The target is a DUF86 domain-containing protein from Cyanophyceae.

Target sequence: MNRDKSSLLDIFNAANRVLQFAKGMDKSVLATNEEKQSAILYQIIIIGEATKRLSPEFRSQYPEIPWKDIAGMRDILVHQYDKINATTLWDVVEKDIPELLELLNCLFPDFR

Starting binder sequence: SLRGAKARVAIYQYLKERFSAEEVRIAYEILDGEDEEANKISIESLEEIINALKELAATLDPNSPEYQEAKLMIERLEKALAAKKAQ

Backbone model:
């Protein structure tokens, strides 16, 4: 398995883990559960790091994918040392992660 | 934010039907803030892409995500075009 395929797998699997960790939650429940906040943030960091590992050649084949926005999801969450912005975290979980998965499934339908 | 990813794909499909893969790639790099990529495309090609996006926008609902994305892309490409013309 080449490095780009492995990195793409890491993105897909980490995105699914975010949804799995947030299953059954709403914004207020997530805001008070620091253990889940930390677990979800770690997966978002994995997504960003895996995106940065993709070759420029691979990313250039898919200009319709907003690679910089995907790589930067972590940065909007961790701008202060001592806490995660729970509202922003919920927005990522509720909106960005499902959009990312829809995009990946559309463009890589045989991907597993 | 990944909001508008479907609109981004729809505009990509529109442009891909009209322009070379390299021209479309460069336009998306400019949209994404890689301003120096504008050095790799002619003024004429960039103008043609901008005009195609304006034609698309004229057919779209102004409240649609596709319209918003097209307008953003036009703004970014026009800025790059102006910078190229000033060189």
């Amino acid at each position: 398995m080449n490095r780009d395929k492995s990195s793409l797998l890491d993105i897909f699997n980490a995105a699914n883990r975010v949804l799995q960790f947030a299953k059954g939650m709403d914004k207020s429940v997530l805001a008070t559960n620091e253990e889940k906040q930390s677990a979800i943030l770690y997966q978002i960091i994995i997504i960003g790091e895996a995106t940065k590992r993709l070759s420029p050649e691979f990313r250039s084949q898919y200009p319709e994918i907003p690679w910089k926005d995907i790589a930067g999801m972590r940065d909007i969450l961790v701008h202060q040392y001592d806490k995660i912005n729970a509202t922003t975290l919920w927005d990522v979980v509720e909106k960005d992660i499902p959009e990312l998965l829809e995009l990946l499934n559309c463009l890589f339908p045989d991907f597993r | 934010s990944l909001r508008g990813a479907k609109a981004r794909v729809a505009i990509y499909q529109y442009l891909k039907e009209r322009f070379s893969a390299e021209e479309v790639r460069i336009a998306y790099e400019i949209l994404d803030g890689e301003d120096e990529e504008a050095n790799k495309i002619s003024i004429e090609s960039l103008e043609e892409i901008i005009n195609a996006l304006k034609e698309l926008a004229a057919t779209l609902d102004p409240n649609s995500p596709e319209y918003q994305e097209a307008k953003l892309m036009i703004e970014r490409l026009e800025k790059a075009l102006a910078a190229k013309k000033a060189q």

All structures and outcomes here are computed predictions, and none has been confirmed by experiment.

## Round 1

Does mutating binder Leu2 to His and Tyr12 to Val improve binding, or is it a liability?

Prediction: It is a large liability. In the starting design, Leu2 sits in the N-terminal loop against target Asp69, Ile70, Asp96, Glu99 and Leu100, while Tyr12 in helix 1 rests on target Pro63 and Glu64. The variant cannot be placed reliably on the target. Histidine is more polar than leucine and valine much shorter than tyrosine, so either could spoil the fit. The starting design remains the template, the best design so far and the basis for the next mutations.

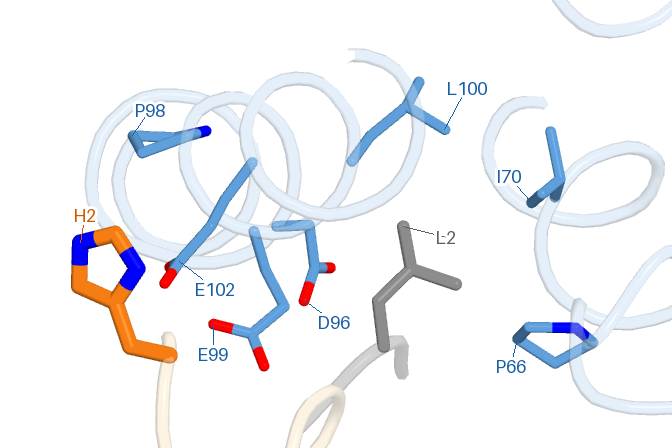
Binder Leu2 to His is overlaid on the template's pose, with the old side chain gray, the new one orange and target residues, including Ile70, Asp96 and Leu100, blue. In every panel, a dashed line is a polar contact in that particular model; the text goes by what most predictions agree on, which may be fewer bonds.

## Round 2

After mutating binder Ile26 to Thr and Gln68 to Arg, does binding go down?

Prediction: No, it stays about level. Neither position 26 in helix 2 nor position 68 in helix 5 holds a lasting contact with the target, before or after. Binder Arg25 gains a hydrogen bond to the backbone of target Ser60, without evident benefit. Neither mutation is kept.

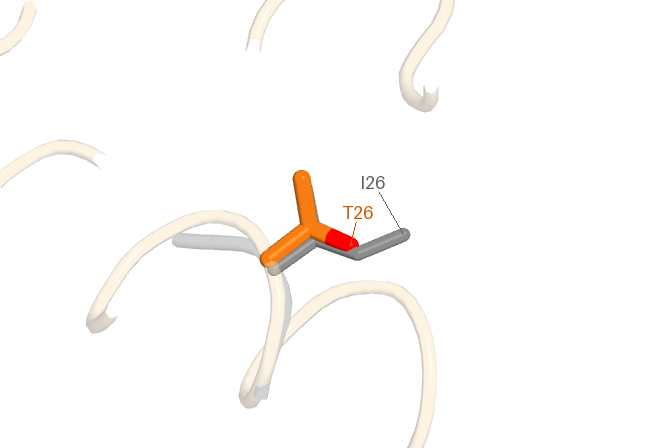
Binder Ile26 to Thr is shown with no target residue near enough to draw.

## Round 3

Does changing binder Tyr28 to Glu and Glu34 to Arg give stronger binding than the template's?

Prediction: No, binding weakens sharply. Tyr28 in helix 2 lies against target Pro63, and binder Glu34, in a loop, forms a salt bridge with target Lys68. No dependable complex emerges for the variant. Plausibly arginine repels the lysine, or glutamate covers the proline less well than an aromatic ring does. The template stands.

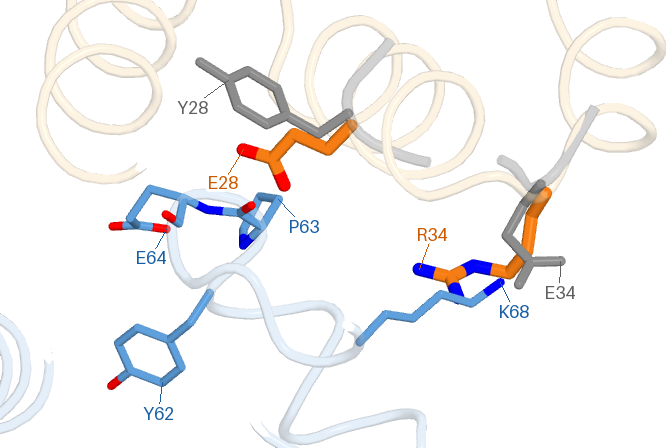
Binder Tyr28 to Glu and Glu34 to Arg are overlaid on the template's pose near target Pro63, Glu64 and Lys68.

## Round 4

Will the binder with Ser1 to Lys and Arg8 to Trp bind the target worse?

Prediction: Yes, far worse. Ser1 only grazes target Asp69 and Asp96, but Arg8 in helix 1 hydrogen-bonds to the backbone of target Pro63 and Glu64 and lies along Glu64 and Pro66. The variant's placement is uncertain. A rigid indole probably cannot reproduce arginine's hydrogen bonds, although the lysine may share the blame. Both mutations are dropped.

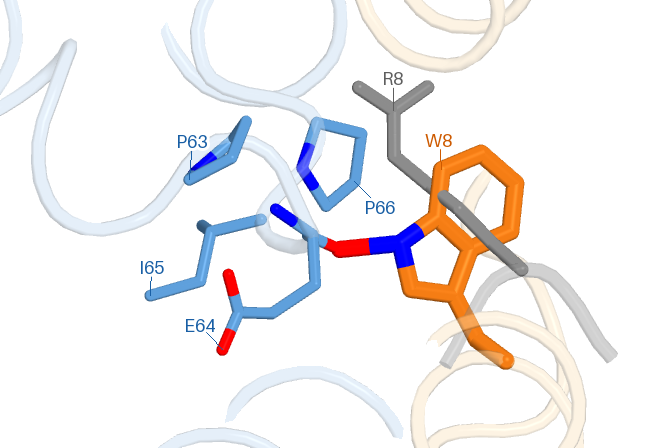
Binder Arg8 to Trp is shown beside target Pro63, Glu64, Ile65 and Pro66.

## Round 5

Do binder mutations Arg3 to Tyr and Tyr12 to Leu help binding, or are they a liability?

Prediction: They are a serious liability. Arg3, in the N-terminal loop, sits against target Lys95, so removing its like charge might seem useful. Yet the variant has no trustworthy bound structure. Losing the Tyr12 ring from target Pro63 and Glu64 may outweigh any relief, or tyrosine may fit poorly at position 3. The template is unchanged.

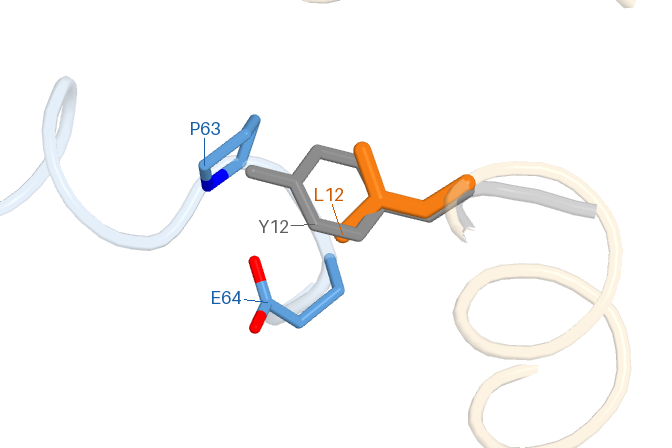
Binder Tyr12 to Leu is shown with target Pro63 and Glu64.

## Round 6

Once binder Leu2 goes to Met and Asp32 to Ser, does binding fall?

Prediction: Yes, it falls. Met2 keeps the backbone hydrogen bond to target Asp96 and most of leucine's neighbors, trading target Asp69 for Pro66. Position 32 in helix 2 only brushes target Lys68 with either side chain. Such similar contacts do not explain the loss, and neither mutation is retained.

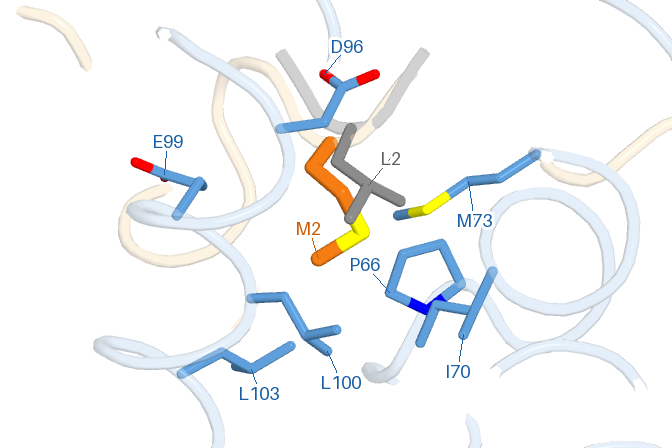
Binder Leu2 to Met appears among target residues including Pro66, Ile70, Asp96 and Leu100.

## Round 7

Do binder mutations Leu2 to Glu and Glu36 to Tyr bring about stronger binding than the template's?

Prediction: No, binding weakens greatly. Glu36 in helix 3 has no regular partner on the target, so suspicion falls on position 2, though the variant is too uncertainly placed to confirm it. Glutamate in leucine's spot would press a charge against nonpolar target Ile70 and Leu100, close to acidic Asp69, Asp96 and Glu99. The pair is discarded.

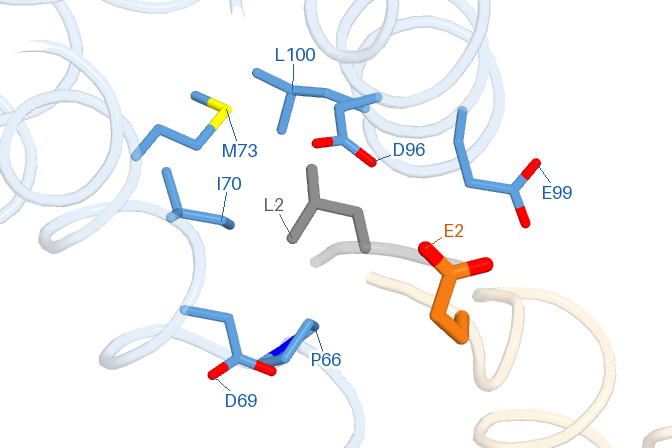
Binder Leu2 to Glu is overlaid on the template's pose near target Asp69, Ile70, Asp96, Glu99 and Leu100.

## Round 8

Is the binder with Leu2 to Ala and Arg8 to Ala going to bind worse?

Prediction: Yes, much worse. No clear binding arrangement survives. A methyl group is probably too small to replace leucine against target Ile70 and Leu100, and it cannot supply arginine's hydrogen bonds to target Pro63 and Glu64. The two costs cannot be separated here, and the template stays.

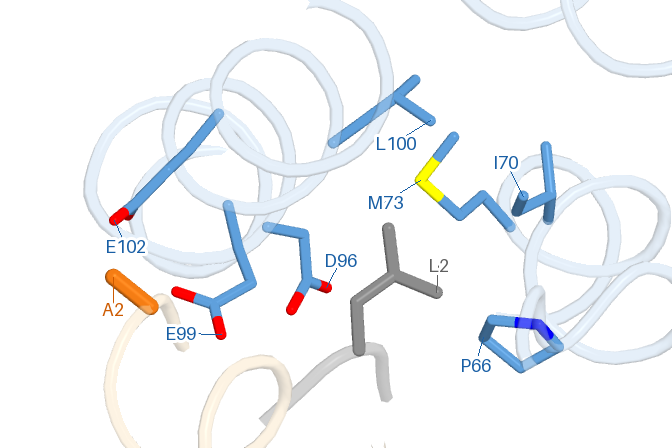
Binder Leu2 to Ala is superimposed on the template's pose beside target Ile70, Met73 and Leu100.

## Round 9

Does mutating binder Tyr12 to Arg and Asp32 to Asn improve binding or harm it?

Prediction: It harms binding severely. Arginine could in principle pair with target Glu64, but no convincing complex results. Since Asp32 makes only glancing contact with target Lys68, the likelier cause is losing the ring against target Pro63 and Glu64. That fits the valine and leucine variants at position 12, though each also carries another mutation. Nothing is carried forward.

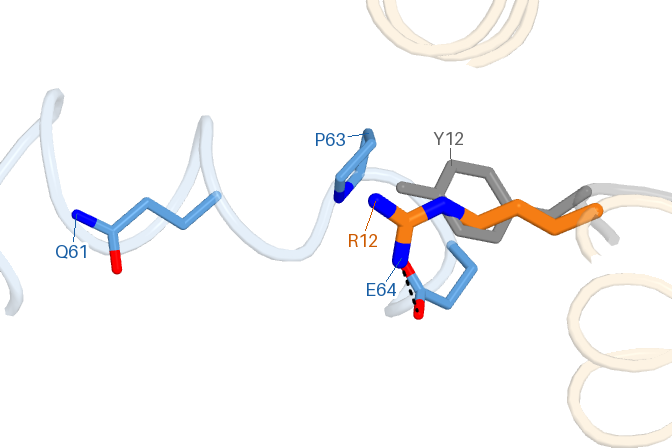
Binder Tyr12 to Arg is shown near target Gln61, Pro63 and Glu64.

## Round 10

After changing binder Arg8 to Met and Arg25 to Tyr, does binding drop?

Prediction: Yes, it drops steeply. Methionine offers a long, flexible chain but cannot donate arginine's hydrogen bonds to the target backbone, which may be the problem. Replacing Arg25 in helix 2 could also disturb its contact with target Ser60. With no reliable placement for the variant, both explanations stay open. The template holds.

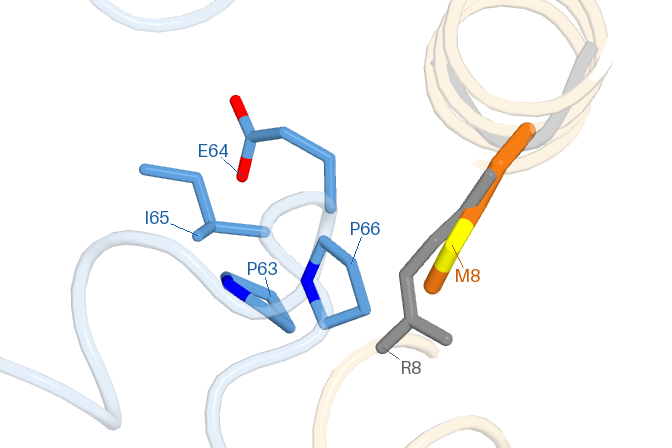
Binder Arg8 to Met is overlaid on the template's pose alongside target Pro63, Glu64, Ile65 and Pro66.

## Round 11

Does changing binder Arg3 to Trp and Lys6 to His produce stronger binding than the template's?

Prediction: No, binding weakens. Trp3 leaves arginine's place by target Lys95 for Pro66, Asp69, Ile70, Met73, Asp96 and Leu100. Binder Leu2 gives up target Asp69, Ile70 and Glu99 and reaches Val92, while binder Ser1 gains a hydrogen bond to target Asp96. In helix 1, His6 hydrogen-bonds to target Glu102 where lysine has a salt bridge. The shift of Leu2 or the lost charge pair may outweigh the gains. Neither mutation is adopted.

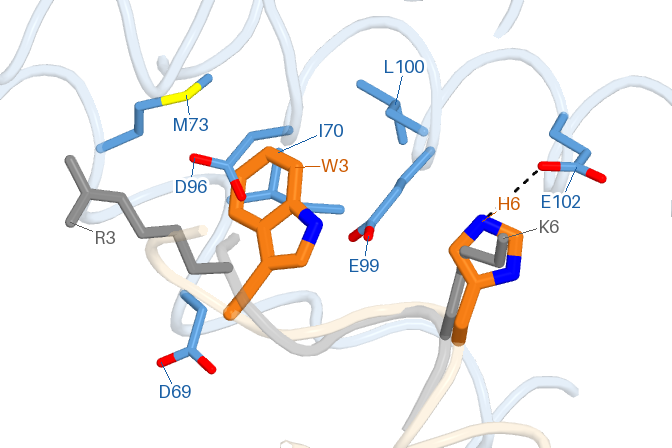
Binder Arg3 to Trp and Lys6 to His appear near target Ile70, Met73 and Glu102, with the template laid onto the new pose.

## Round 12

Will the binder carrying Leu2 to Ala and Glu34 to Phe bind worse?

Prediction: Yes, far worse. Alanine removes most of the side chain that meets target Ile70 and Leu100, and phenylalanine cannot form a salt bridge with target Lys68. Either loss could explain why the variant finds no well-defined position on the target. The template is kept.

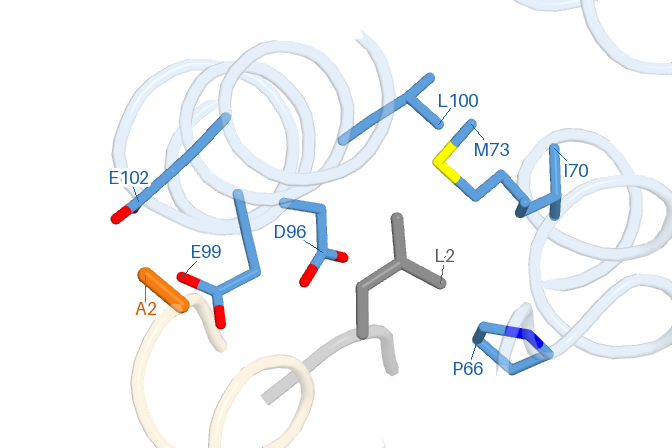
Binder Leu2 to Ala is laid onto the template's pose among target Pro66, Ile70, Asp96 and Leu100.

## Round 13

Do binder mutations Ser1 to Asp and Glu34 to Leu improve binding, or are they a liability?

Prediction: They are a liability. Where serine hardly meets the target, Asp1 puts a negative charge close to target Asp96. Leu34 loses the salt bridge and the contact with target Lys68. Both changes look electrostatically unfavorable, so both may contribute, and both are left behind.

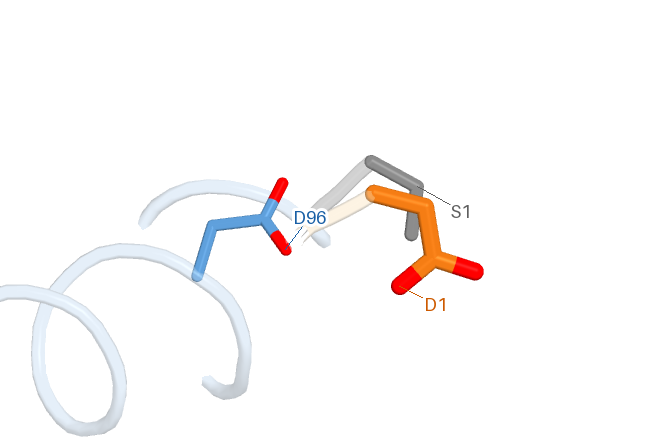
Binder Ser1 to Asp is shown next to target Asp96.

## Round 14

After mutating binder Leu2 to Met and Arg3 to Leu, does binding go down?

Prediction: No, it goes up instead. The N-terminal loop rearranges. Leu3 settles against target Asp69, Ile70, Met73 and Asp96, much of Leu2's former site, and Met2 moves to target Met73, Ile76 and Val92. Both backbones hydrogen-bond to target Asp96, as does binder Ser1. Binder Arg8 and Val9 gain contacts with target Ile65 and Leu103 respectively, although binder Glu34 loses its salt bridge.

The benefit plausibly comes from covering more nonpolar surface while removing the positive charge beside target Lys95. Met2 is part of a losing pair in round 6, which points toward Leu3 without isolating it. This variant becomes the template.

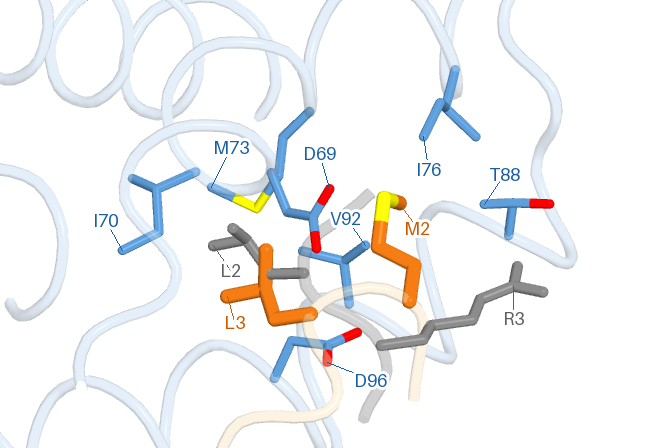
Binder Leu2 to Met and Arg3 to Leu appear with target Ile70, Met73, Ile76, Val92 and Asp96, with the earlier binder laid onto the new pose.

## Round 15

Do binder mutations Tyr28 to Phe and Leu31 to Phe give stronger binding than the template's?

Prediction: Yes, stronger binding results. Phe28 rests on target Pro63 as tyrosine does, suggesting that the hydroxyl is dispensable. Position 31, also in helix 2, has no persistent target contact with either residue. Elsewhere, the backbone of binder Ser1 gains a hydrogen bond to target Asp91. The local contacts leave the improvement unexplained, and both mutations join the template.

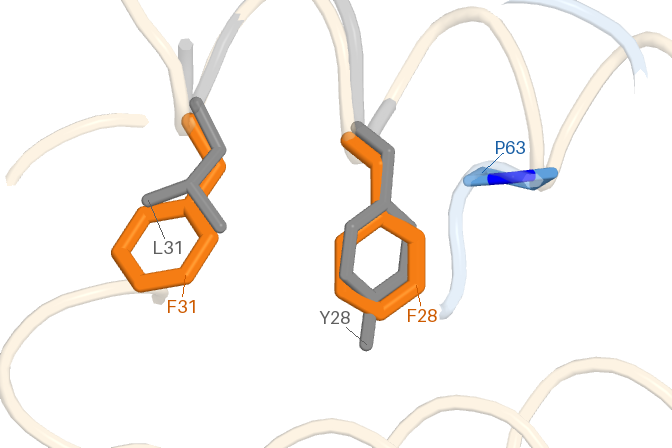
Binder Tyr28 to Phe and Leu31 to Phe are shown with target Pro63.

## Round 16

Is the binder with Met2 to Leu and Glu69 to Gln going to bind worse?

Prediction: No, better. Leu2 keeps target Ile76 and Val92 and the backbone hydrogen bond to Asp96, exchanging Met73 for Thr88. Its branched shape may suit this patch. Binder position 69 in helix 5 makes no sustained contact either way, though removing a negative charge could help against an acidic site. Neither mutation can take sole credit, and both enter the template.

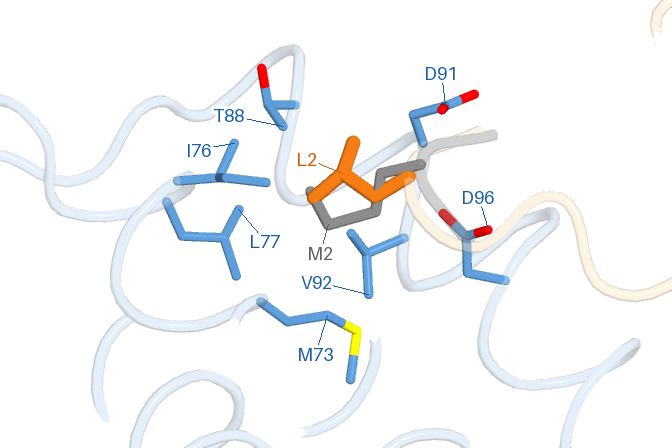
Binder Met2 to Leu is shown among target Met73, Ile76, Thr88 and Val92.

## Round 17

Does mutating binder Leu2 to Phe and Arg8 to Lys improve binding, or is it a liability?

Prediction: It is a major liability. Phe2 keeps target Ile76 but leaves Thr88 and Val92 for Asp69 and Met73. Lys8 forms a salt bridge with target Asp69 but loses the hydrogen bond to Pro63 and the contacts with Glu64 and Ile65. Binder Ser1 also lets go of target Asp91, and binder Arg25 shifts from target Ser60 to Pro63. The ring may be too bulky, and positive charge alone may not replace arginine. The template is unchanged.

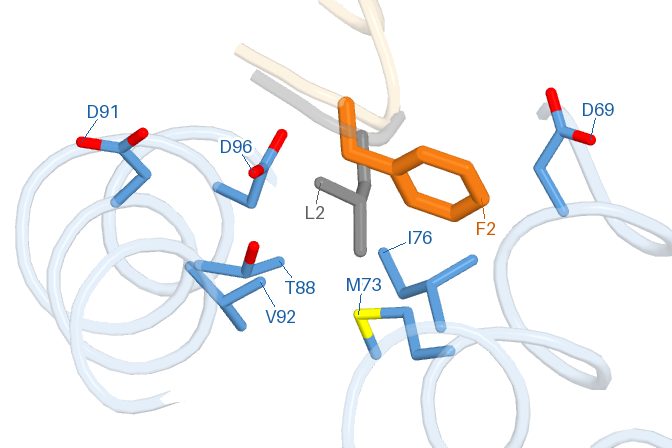
Binder Leu2 to Phe is shown near target Asp69, Met73, Ile76, Thr88 and Val92.

## What the predictions favor

The best design comes from round 16 and is predicted to bind far better than the start. Its net mutations are Arg3 to Leu, Tyr28 to Phe, Leu31 to Phe and Glu69 to Gln.

Final binder sequence: SLLGAKARVAIYQYLKERFSAEEVRIAFEIFDGEDEEANKISIESLEEIINALKELAATLDPNSPEYQQAKLMIERLEKALAAKKAQ

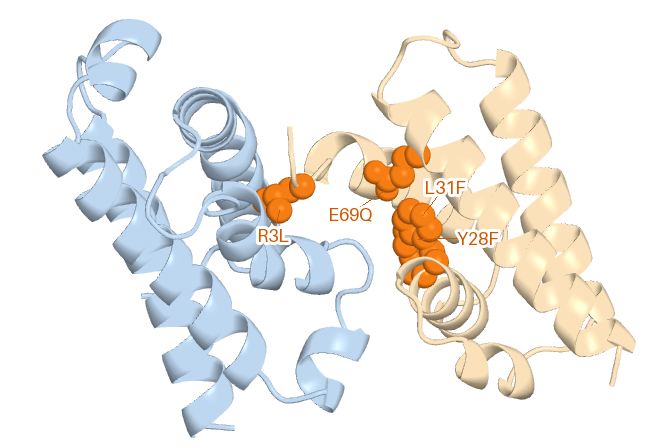
The whole final complex shows the target in pale blue and the binder in pale orange, with side chains that differ from the start as orange spheres.

Because the mutations come in pairs, preferences at single positions are inferences. The predictions favor medium-sized aliphatic side chains in the binder's N-terminal loop: Leu2 against target Ile76, Thr88 and Val92, and Leu3 against target Ile70 and Met73. Both backbones hydrogen-bond to target Asp96, while the binder's small, neutral Ser1 bonds to target Asp91 and Asp96.

Along target Pro63 to Pro66, they favor arginine at binder position 8 to engage the backbone, and aromatic rings at positions 12 and 28 to cover Pro63. Binder Ala5, Lys6, Val9 and Arg25 complete the interface at target Pro66, Glu99, Leu103 and Ser60 respectively.

The predictions argue against acidic residues near target Asp96, against tiny, polar or aromatic side chains at binder position 2, and against replacing binder Arg8 or Tyr12. Variants with an aromatic residue at position 3 also fare worse, as do those replacing binder Glu34 in the starting design, although its salt bridge is absent from the best one.